# Recognition of a bacterial thioesterase by a nanobody

The surface covered by the nanobody in this study lay on a thioesterase from Pseudomonadota. It took in the N-terminal loop, exposed parts of two strands, one residue of an internal helix, and the C-terminal helix with its tail. All structures and binding outcomes described here were computed rather than measured.

Target sequence: MSDAYKTYQGVIYPWHCDHMGHMNVMHYVGKFDEATWSLFSDMGLTGRRMRDEQKGMVAVEQNIQYKGELMAGDVVSVHSEIVKLTDKSATFRHEMRNVETGSIAAITTMTGLYFDRAARKAINLPDDIKAKLQDML

Starting nanobody: EVQLVESGGGLVQAGESLRLSCAASGSSIEGLRVGWYRQPPGKQREGVAAILTYGTPVYAESVKGRFAISKANAKNTVYLQMNSLRPEDTAVYYCKVRKGNSSYWGQGTQVTVSS

Structure prediction before any mutation:
């Protein structure tokens, strides 16, 4: 099992599933998004900080590979790595696993851009955040 | 606790190749993120190449197509093959291994590329 950072764990409920009994793809995306927010918070780029400073991280590209189905009652976890860092952006790989079986359910690569909401433009990541991301890299 | 020792640096002419090695001890590097970083003179340390925990290599844009990272789990060693070297590649090169939430660094090896 890889030594990637765990950023999410949760249960699949019946309302996550479609008429075929599997988790709908929208909830894969949602859980990856929750993992991304958890990762931001751990590195110090919290929701409060971004609100107070009128900043944000905006998703500009996401690629998802669906590798296995998930059913109601499954417990899933997401494990994350930082793949690339630039002055204004960070690219993350998230891997979703079925906790009981250890199998990979989905993988995503996502790029987020640091954004000044007041000026509505991309800006450089703060030095403290860039340093934290570099250490996690 | 992981200890890392880099070797293979030196002085070379532009266009030549070098191969860096990073011998790890204290833990197996199998399943761990491993990578190479460099610090050019007077600049901040920057990422060069890494192998993700699932074996996928990633590269900085400036080295794509010229550098190749590999990992030999049986030898507990990480390699960086550096081809078509340029003066801009002059730097101290560092090996890094991540285990859990900790990063372990080697002491670095100097690479100098003259024109």
């Amino acid at each position: 099992m890889s030594d990637a950072y765990k950023t999410y764990q949760g249960v699949i409920y019946p309302w996550h599933c479609d008429h075929m009994g599997h988790m709908n793809v929208m909830h894969y995306v949602g859980k990856f998004d929750e993992a991304t927010w958890s990762l931001f918070s751990d590195m110090g780029l919290t929701g409060r900080r971004m609100r107070d400073e009128q900043k944000g991280m905006v998703a500009v590209e996401q690629n998802i590979q669906y590798k296995g189905e998930l059913m109601a009652g499954d417990v899933v976890s997401v494990h994350s790595e930082i793949v690339k860092l630039t002055d204004k952006s960070a690219t993350f790989r998230h891997e979703m696993r079925n906790v009981e079986t250890g199998s990979i359910a989905a993988i995503t690569t996502m790029t987020g851009l640091y954004f000044d909401r007041a000026a509505r433009k991309a800006i450089n990541l703060p030095d403290d955040i860039k340093a934290k991301l570099q250490d996690m890299l | 606790e992981v200890q890392l020792v880099e070797s293979g640096g030196g002085l070379v002419q532009a266009g030549e190749s070098l191969r860096l090695s990073c011998a790890a001890s204290g833990s197996s590097i199998e399943g761990l993120r491993v990578g190479w970083y460099r610090q050019p003179p007077g600049k901040q340390r920057e990422g060069v190449a890494a192998i993700l925990t699932y074996g996928t290599p990633v590269y900085a844009e400036s080295v794509k197509g010229r550098f190749a990272i590999s990992k030999a789990n049986a030898k507990n060693t990480v390699y960086l093959q550096m081809n078509s070297l340029r003066p801009e590649d002059t730097a101290v090169y560092y090996c890094k291994v991540r285990k859990g939430n900790s990063s372990y660094w080697g002491q670095g090896t100097q690479v100098t590329v003259s024109s």

Residues are numbered sequentially along each chain, not by an antibody scheme. In each round, substitutions were made in the parent, the best nanobody up to that point.

## 1. Val58Ile

Val58 lay in the binder's CDR2. Its contacts were unknown, because the starting nanobody could not be placed reliably on the target. The Val58Ile variant showed improved predicted binding and became the parent. Ile58 rested against target Val83, suggesting that the extra carbon helped it meet this hydrophobic strand residue.

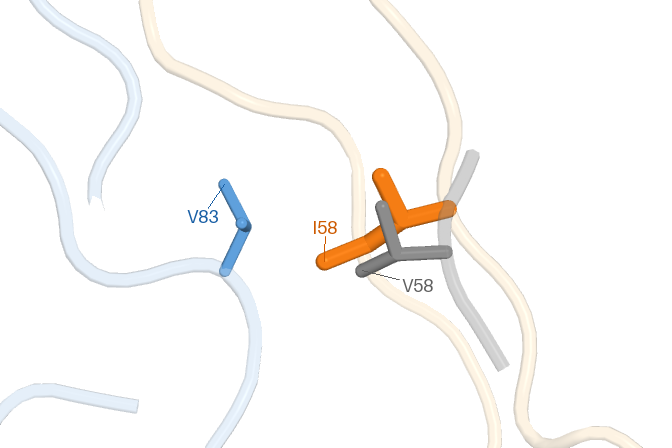
Val58Ile beside target Val83, with the old side chain in gray, the new one in orange and the target residue in blue. Only one of the repeated predictions is pictured each time, with dashes for its possible hydrogen bonds; the discussion ignores those that don't recur across predictions.

## 2. Arg98Met

In CDR3, Arg98 formed a salt bridge with target Asp135, hydrogen-bonded to its backbone and lay against target Met136. When methionine took its place, predicted binding went down, and the parent was kept. The variant had no dependable placement, perhaps because methionine preserved the bulk but offered nothing in exchange for the polar contacts.

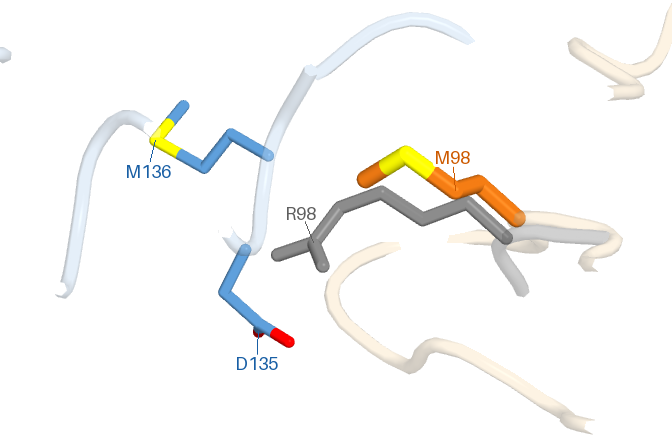
Arg98Met with target Asp135 and Met136.

## 3. Gly31Val

Gly31 in CDR1 shared a backbone-to-backbone hydrogen bond with target Asp3. Given Gly31Val, the variant was expected to fall short of the parent in binding and was set aside. Its position on the target was uncertain. A branched side chain may have hindered the close approach of the backbones.

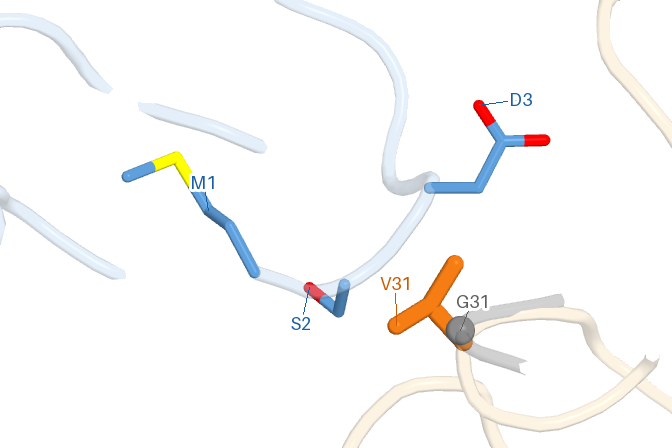
Gly31Val with target Met1, Ser2 and Asp3.

## 4. Thr53Arg/Asn101Ile/Ser103Gly

Thr53 in CDR2 touched target Ala4 and Glu81, hydrogen-bonding to the latter through both backbone and side chain. In CDR3, Asn101 had no lasting partner, while Ser103 hydrogen-bonded to target Asp135. Predicted binding with these substitutions worsened greatly, and none was retained. No reliable complex emerged. The loss of the hydroxyl groups was a plausible cause, although the three effects could not be separated.

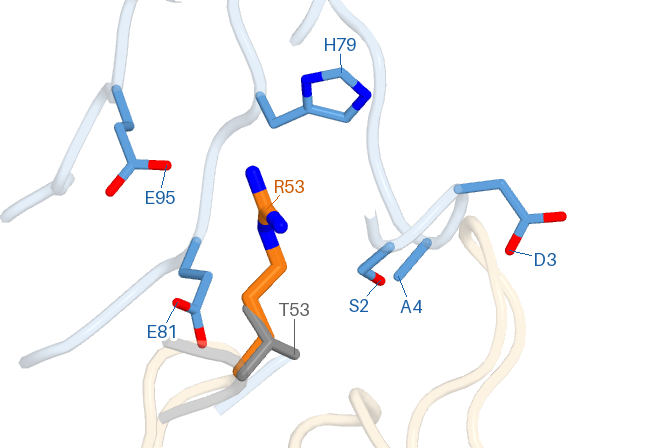
Thr53Arg with nearby target residues, including Ala4, His79 and Glu81.

## 5. Lys96Leu

Lys96, at the base of CDR3, hydrogen-bonded to the target backbone at Asp135 and Leu137. Following Lys96Leu, the modelled complex showed severely impaired binding, so lysine stayed. The variant lacked a defined orientation, possibly because a leucine side chain cannot donate hydrogen bonds to backbone oxygens.

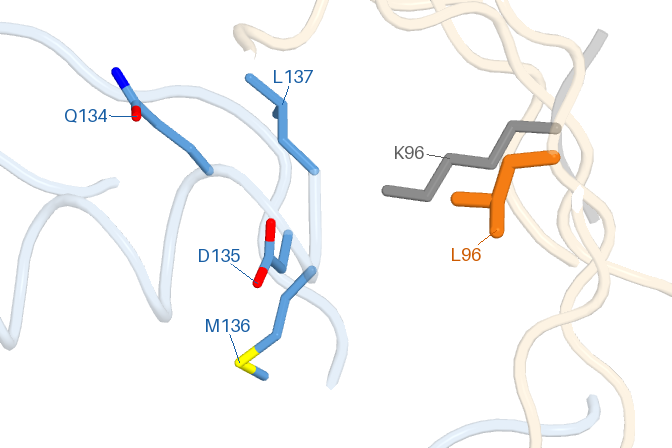
Lys96Leu with target residues Gln134 to Leu137.

## 6. Lys96His

Histidine next replaced the same lysine, the binder's link to the backbone of target Asp135 and Leu137. The Lys96His variant showed greatly reduced predicted binding and was discarded. Its placement was again unresolved. Polarity alone seemed insufficient, since histidine, like leucine, lacks the reach and dependable positive charge of lysine.

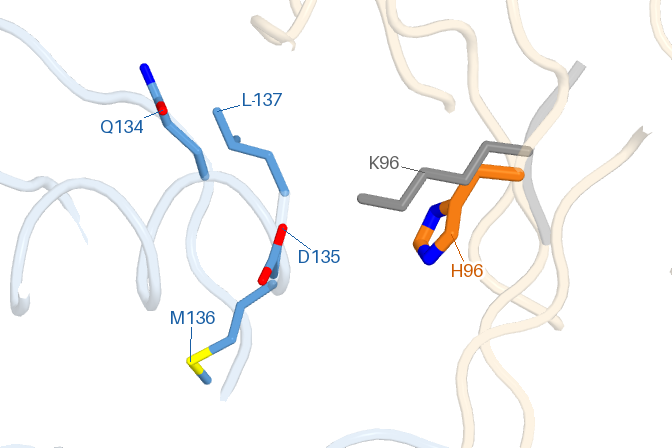
Lys96His with target residues Gln134 to Leu137.

## 7. Gly31His

Binder Gly31, the backbone partner of target Asp3, was changed to histidine. When this substitution was made, predicted binding went down, and glycine remained. No contacts could be assigned with confidence. As valine and histidine differ chemically, glycine's small size or backbone freedom probably mattered here.

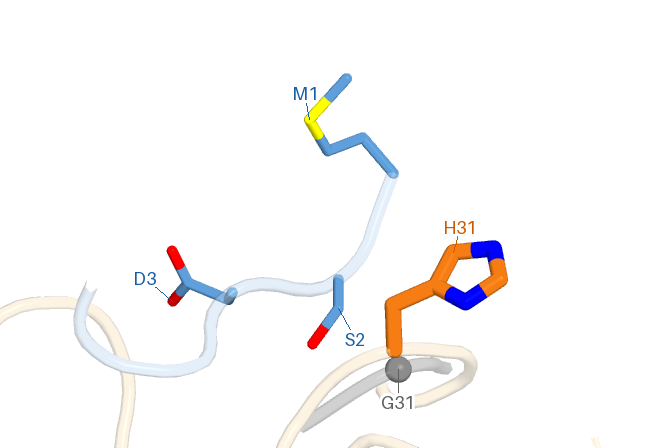
Gly31His with target Met1, Ser2 and Asp3.

## 8. Tyr54Thr/Arg98Gln/Asn101Lys

Tyr54 in CDR2 hydrogen-bonded to target Ser2 and lay against target Ser2, Ala4, His79, Glu95 and Arg97. In CDR3, Arg98 engaged target Asp135 and Met136, while Asn101 had no steady partner. Given all three substitutions, the variant was expected to far surpass the parent in binding, and it became the new parent.

The nanobody shifted on the surface. Thr54 met target Arg93, and Gln98 only grazed target Asp3 and Tyr5. Lys101 lay against target Tyr5, hydrogen-bonded to the backbone of target Lys6 and formed a salt bridge with target Asp42. Binder Arg33 gained contacts with target Ile82 and the Met136 backbone, as did binder Tyr37 with target Asp135. Binder Lys96 and Ser103 lost their bonds to the target backbone at Leu137 and Asp135, respectively.

The new contacts may have outweighed those surrendered, including the Arg98 salt bridge, but no single substitution could be credited.

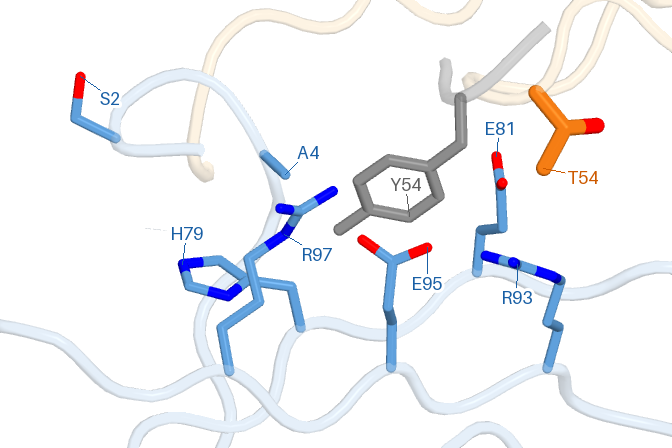
Tyr54Thr with nearby target residues, including Ser2, His79, Arg93 and Glu95.

## 9. Gly100Asp

Gly100 in CDR3 made a backbone-to-backbone hydrogen bond with target Asp3. Predicted binding with Gly100Asp worsened, and the parent stood. Asp100 nevertheless kept that bond and added one to the backbone of target Lys6, while binder Tyr37 gained one to the backbone of target Asp135. These contacts did not explain the decline, though a negative charge near target Asp3 may have been costly.

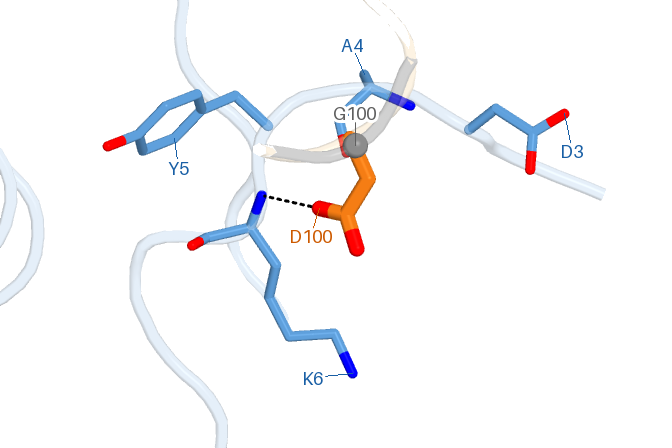
Gly100Asp with target Asp3, Ala4, Tyr5 and Lys6.

## 10. Leu32Asn/Arg33Tyr/Ile58Trp

In CDR1, Leu32 touched target Asp3. Its neighbour Arg33 formed a salt bridge with target Glu81, lay against target Ile82 and hydrogen-bonded to the target backbone at Ile82 and Met136. Binder Ile58 rested on target Val83. Following these substitutions, the modelled complex showed sharply impaired binding, and all three were dropped. No trustworthy arrangement was found. Losing the arginine's charge or crowding position 58 could have contributed.

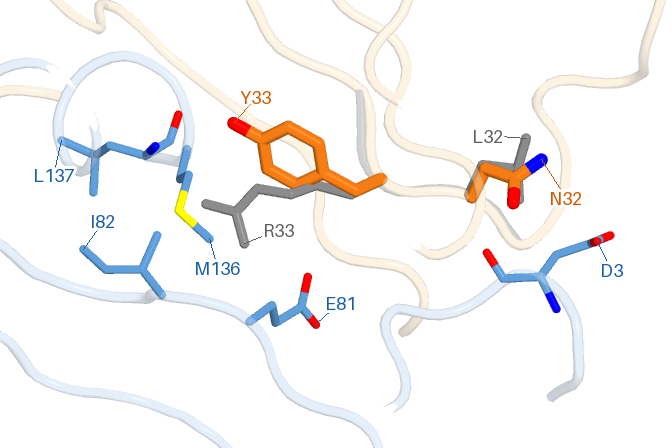
Arg33Tyr and Leu32Asn, superimposed on the parent's pose, with target Asp3, Glu81, Ile82 and Met136.

## 11. Leu52Met

Leu52 in CDR2 sat against target Glu81 and Val83. The Leu52Met variant showed improved predicted binding and became the parent. Met52 preserved those contacts and also reached target Arg93. Its longer, unbranched side chain probably followed the strand surface more closely.

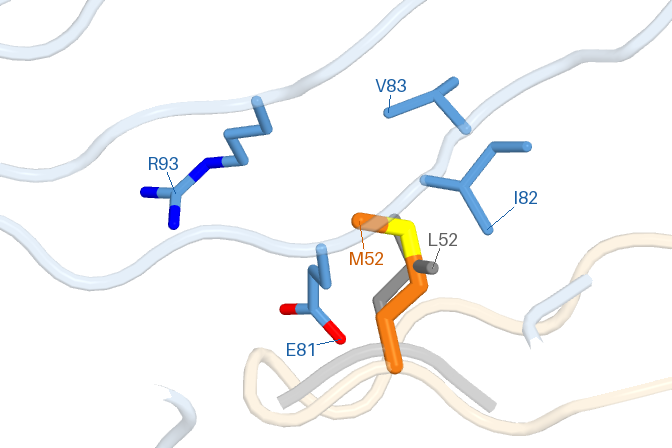
Leu52Met with target Glu81, Ile82, Val83 and Arg93.

## 12. Arg33Asn

Binder Arg33 linked target Glu81 with the target backbone at Ile82 and Met136. When it alone was changed to asparagine, predicted binding went down steeply, so arginine was kept. The variant could not be positioned reliably. A short, neutral amide presumably could neither replace the salt bridge nor span the gap between strand and C-terminal helix.

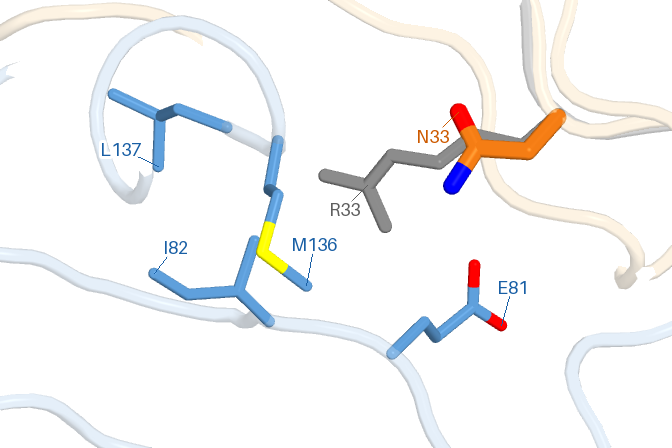
Arg33Asn, superimposed on the parent's pose, with target Glu81, Ile82, Met136 and Leu137.

## 13. Leu32Ile/Arg33Lys/Gly100Arg

Binder Leu32 and Gly100 both contacted target Asp3, while binder Arg33 held target Glu81, Ile82 and Met136. Given these substitutions, the variant was expected to fall far short of the parent in binding and was not pursued. Its contacts were unresolved. Lysine retained the charge but perhaps not the hydrogen-bonding breadth of arginine, although either accompanying change could have been responsible.

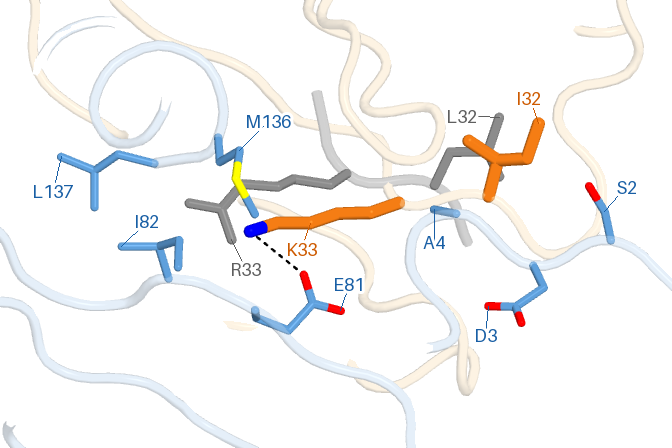
Arg33Lys and Leu32Ile with nearby target residues, including Asp3, Glu81, Ile82 and Met136.

## 14. Leu32Val/Ile58Pro/Lys99Tyr

Leu32 in CDR1 and Lys99 in CDR3 leaned on target Asp3, and Ile58 in CDR2 on target Val83. Predicted binding with this combination worsened markedly, leaving the parent in place. No clear binding mode remained. Proline may have distorted the binder's backbone, but its effect was not isolated.

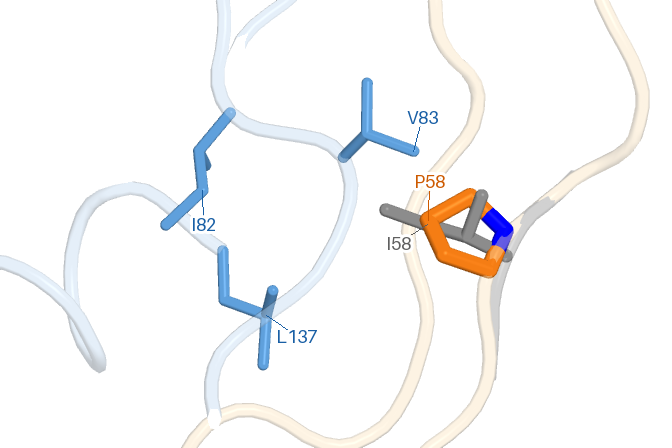
Ile58Pro, superimposed on the parent's pose, with target Ile82, Val83 and Leu137.

## 15. Leu32Gly/Ala50Gln/Lys96Gly

Binder Leu32 touched target Asp3, Ala50 in CDR2 just brushed target Leu137, and binder Lys96 hydrogen-bonded to the backbone of target Asp135. Following these substitutions, the modelled complex showed heavily impaired binding, and the parent was retained. The variant found no convincing position. The glycines removed contacting side chains, and the result was consistent with the earlier sensitivity of Lys96.

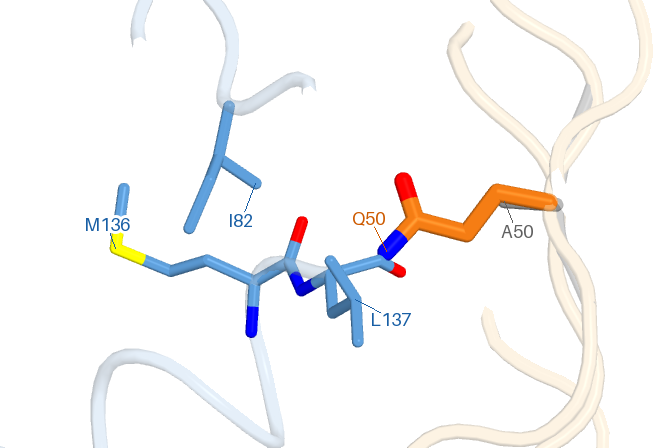
Ala50Gln, superimposed on the parent's pose, with target Ile82, Met136 and Leu137.

## 16. Arg33Ile/Ala50Met/Thr53Leu

Binder Arg33 and Thr53 both made polar contacts with target Glu81, while binder Ala50 lightly touched target Leu137. The Arg33Ile/Ala50Met/Thr53Leu variant showed greatly reduced predicted binding and was discarded. Its placement was uncertain. The hydrophobic replacements probably deprived the Glu81 carboxylate of its side-chain partners, though their separate effects were unknown.

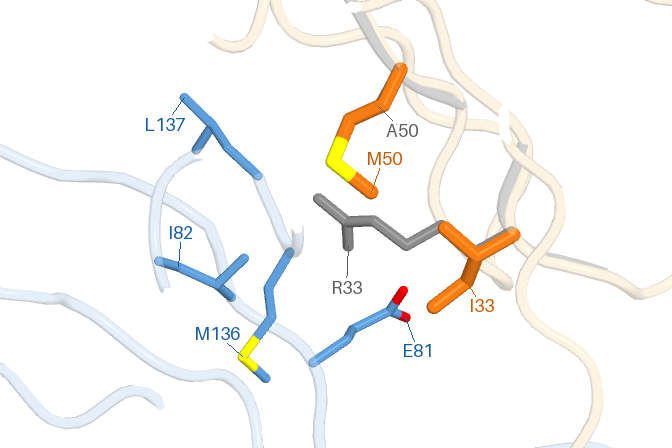
Arg33Ile and Ala50Met, superimposed on the parent's pose, with target Glu81, Ile82, Met136 and Leu137.

## The resulting interface

The best design was that of round 11, which carried Leu52Met/Tyr54Thr/Val58Ile/Arg98Gln/Asn101Lys. It was predicted to bind far better than the starting nanobody, and its interface was modelled with confidence.

Final nanobody: EVQLVESGGGLVQAGESLRLSCAASGSSIEGLRVGWYRQPPGKQREGVAAIMTTGTPIYAESVKGRFAISKANAKNTVYLQMNSLRPEDTAVYYCKVQKGKSSYWGQGTQVTVSS

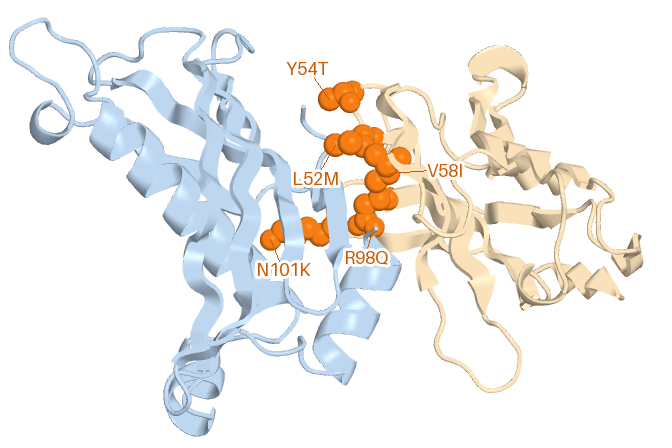
The whole final complex, with the target in pale blue, the binder in pale orange and the side chains that differ from the start as orange spheres.

The predictions favored a binder that met this target's carboxylates and exposed backbone with long, positive side chains. Single substitutions supported binder Arg33, facing target Glu81, and binder Lys96, facing the backbone of target Asp135. Binder Lys101 at target Asp42 and the Thr53 hydroxyl at target Glu81 also suited the acidic surface, although both were tested only in combinations. Framework residues Tyr37, Arg45, Gly47 and Trp105 contacted the target's C-terminal end but were never varied.

Over target Val83, the predictions favored aliphatic side chains with sufficient reach, namely Met52 and Ile58. Near the target's N-terminal loop, they favored glycine over bulkier residues at binder position 31 and over aspartate at position 100. They argued against removing the charge and length of Arg33 or Lys96, whereas giving up Arg98 was favored only alongside Thr54 and Lys101, in a shifted pose.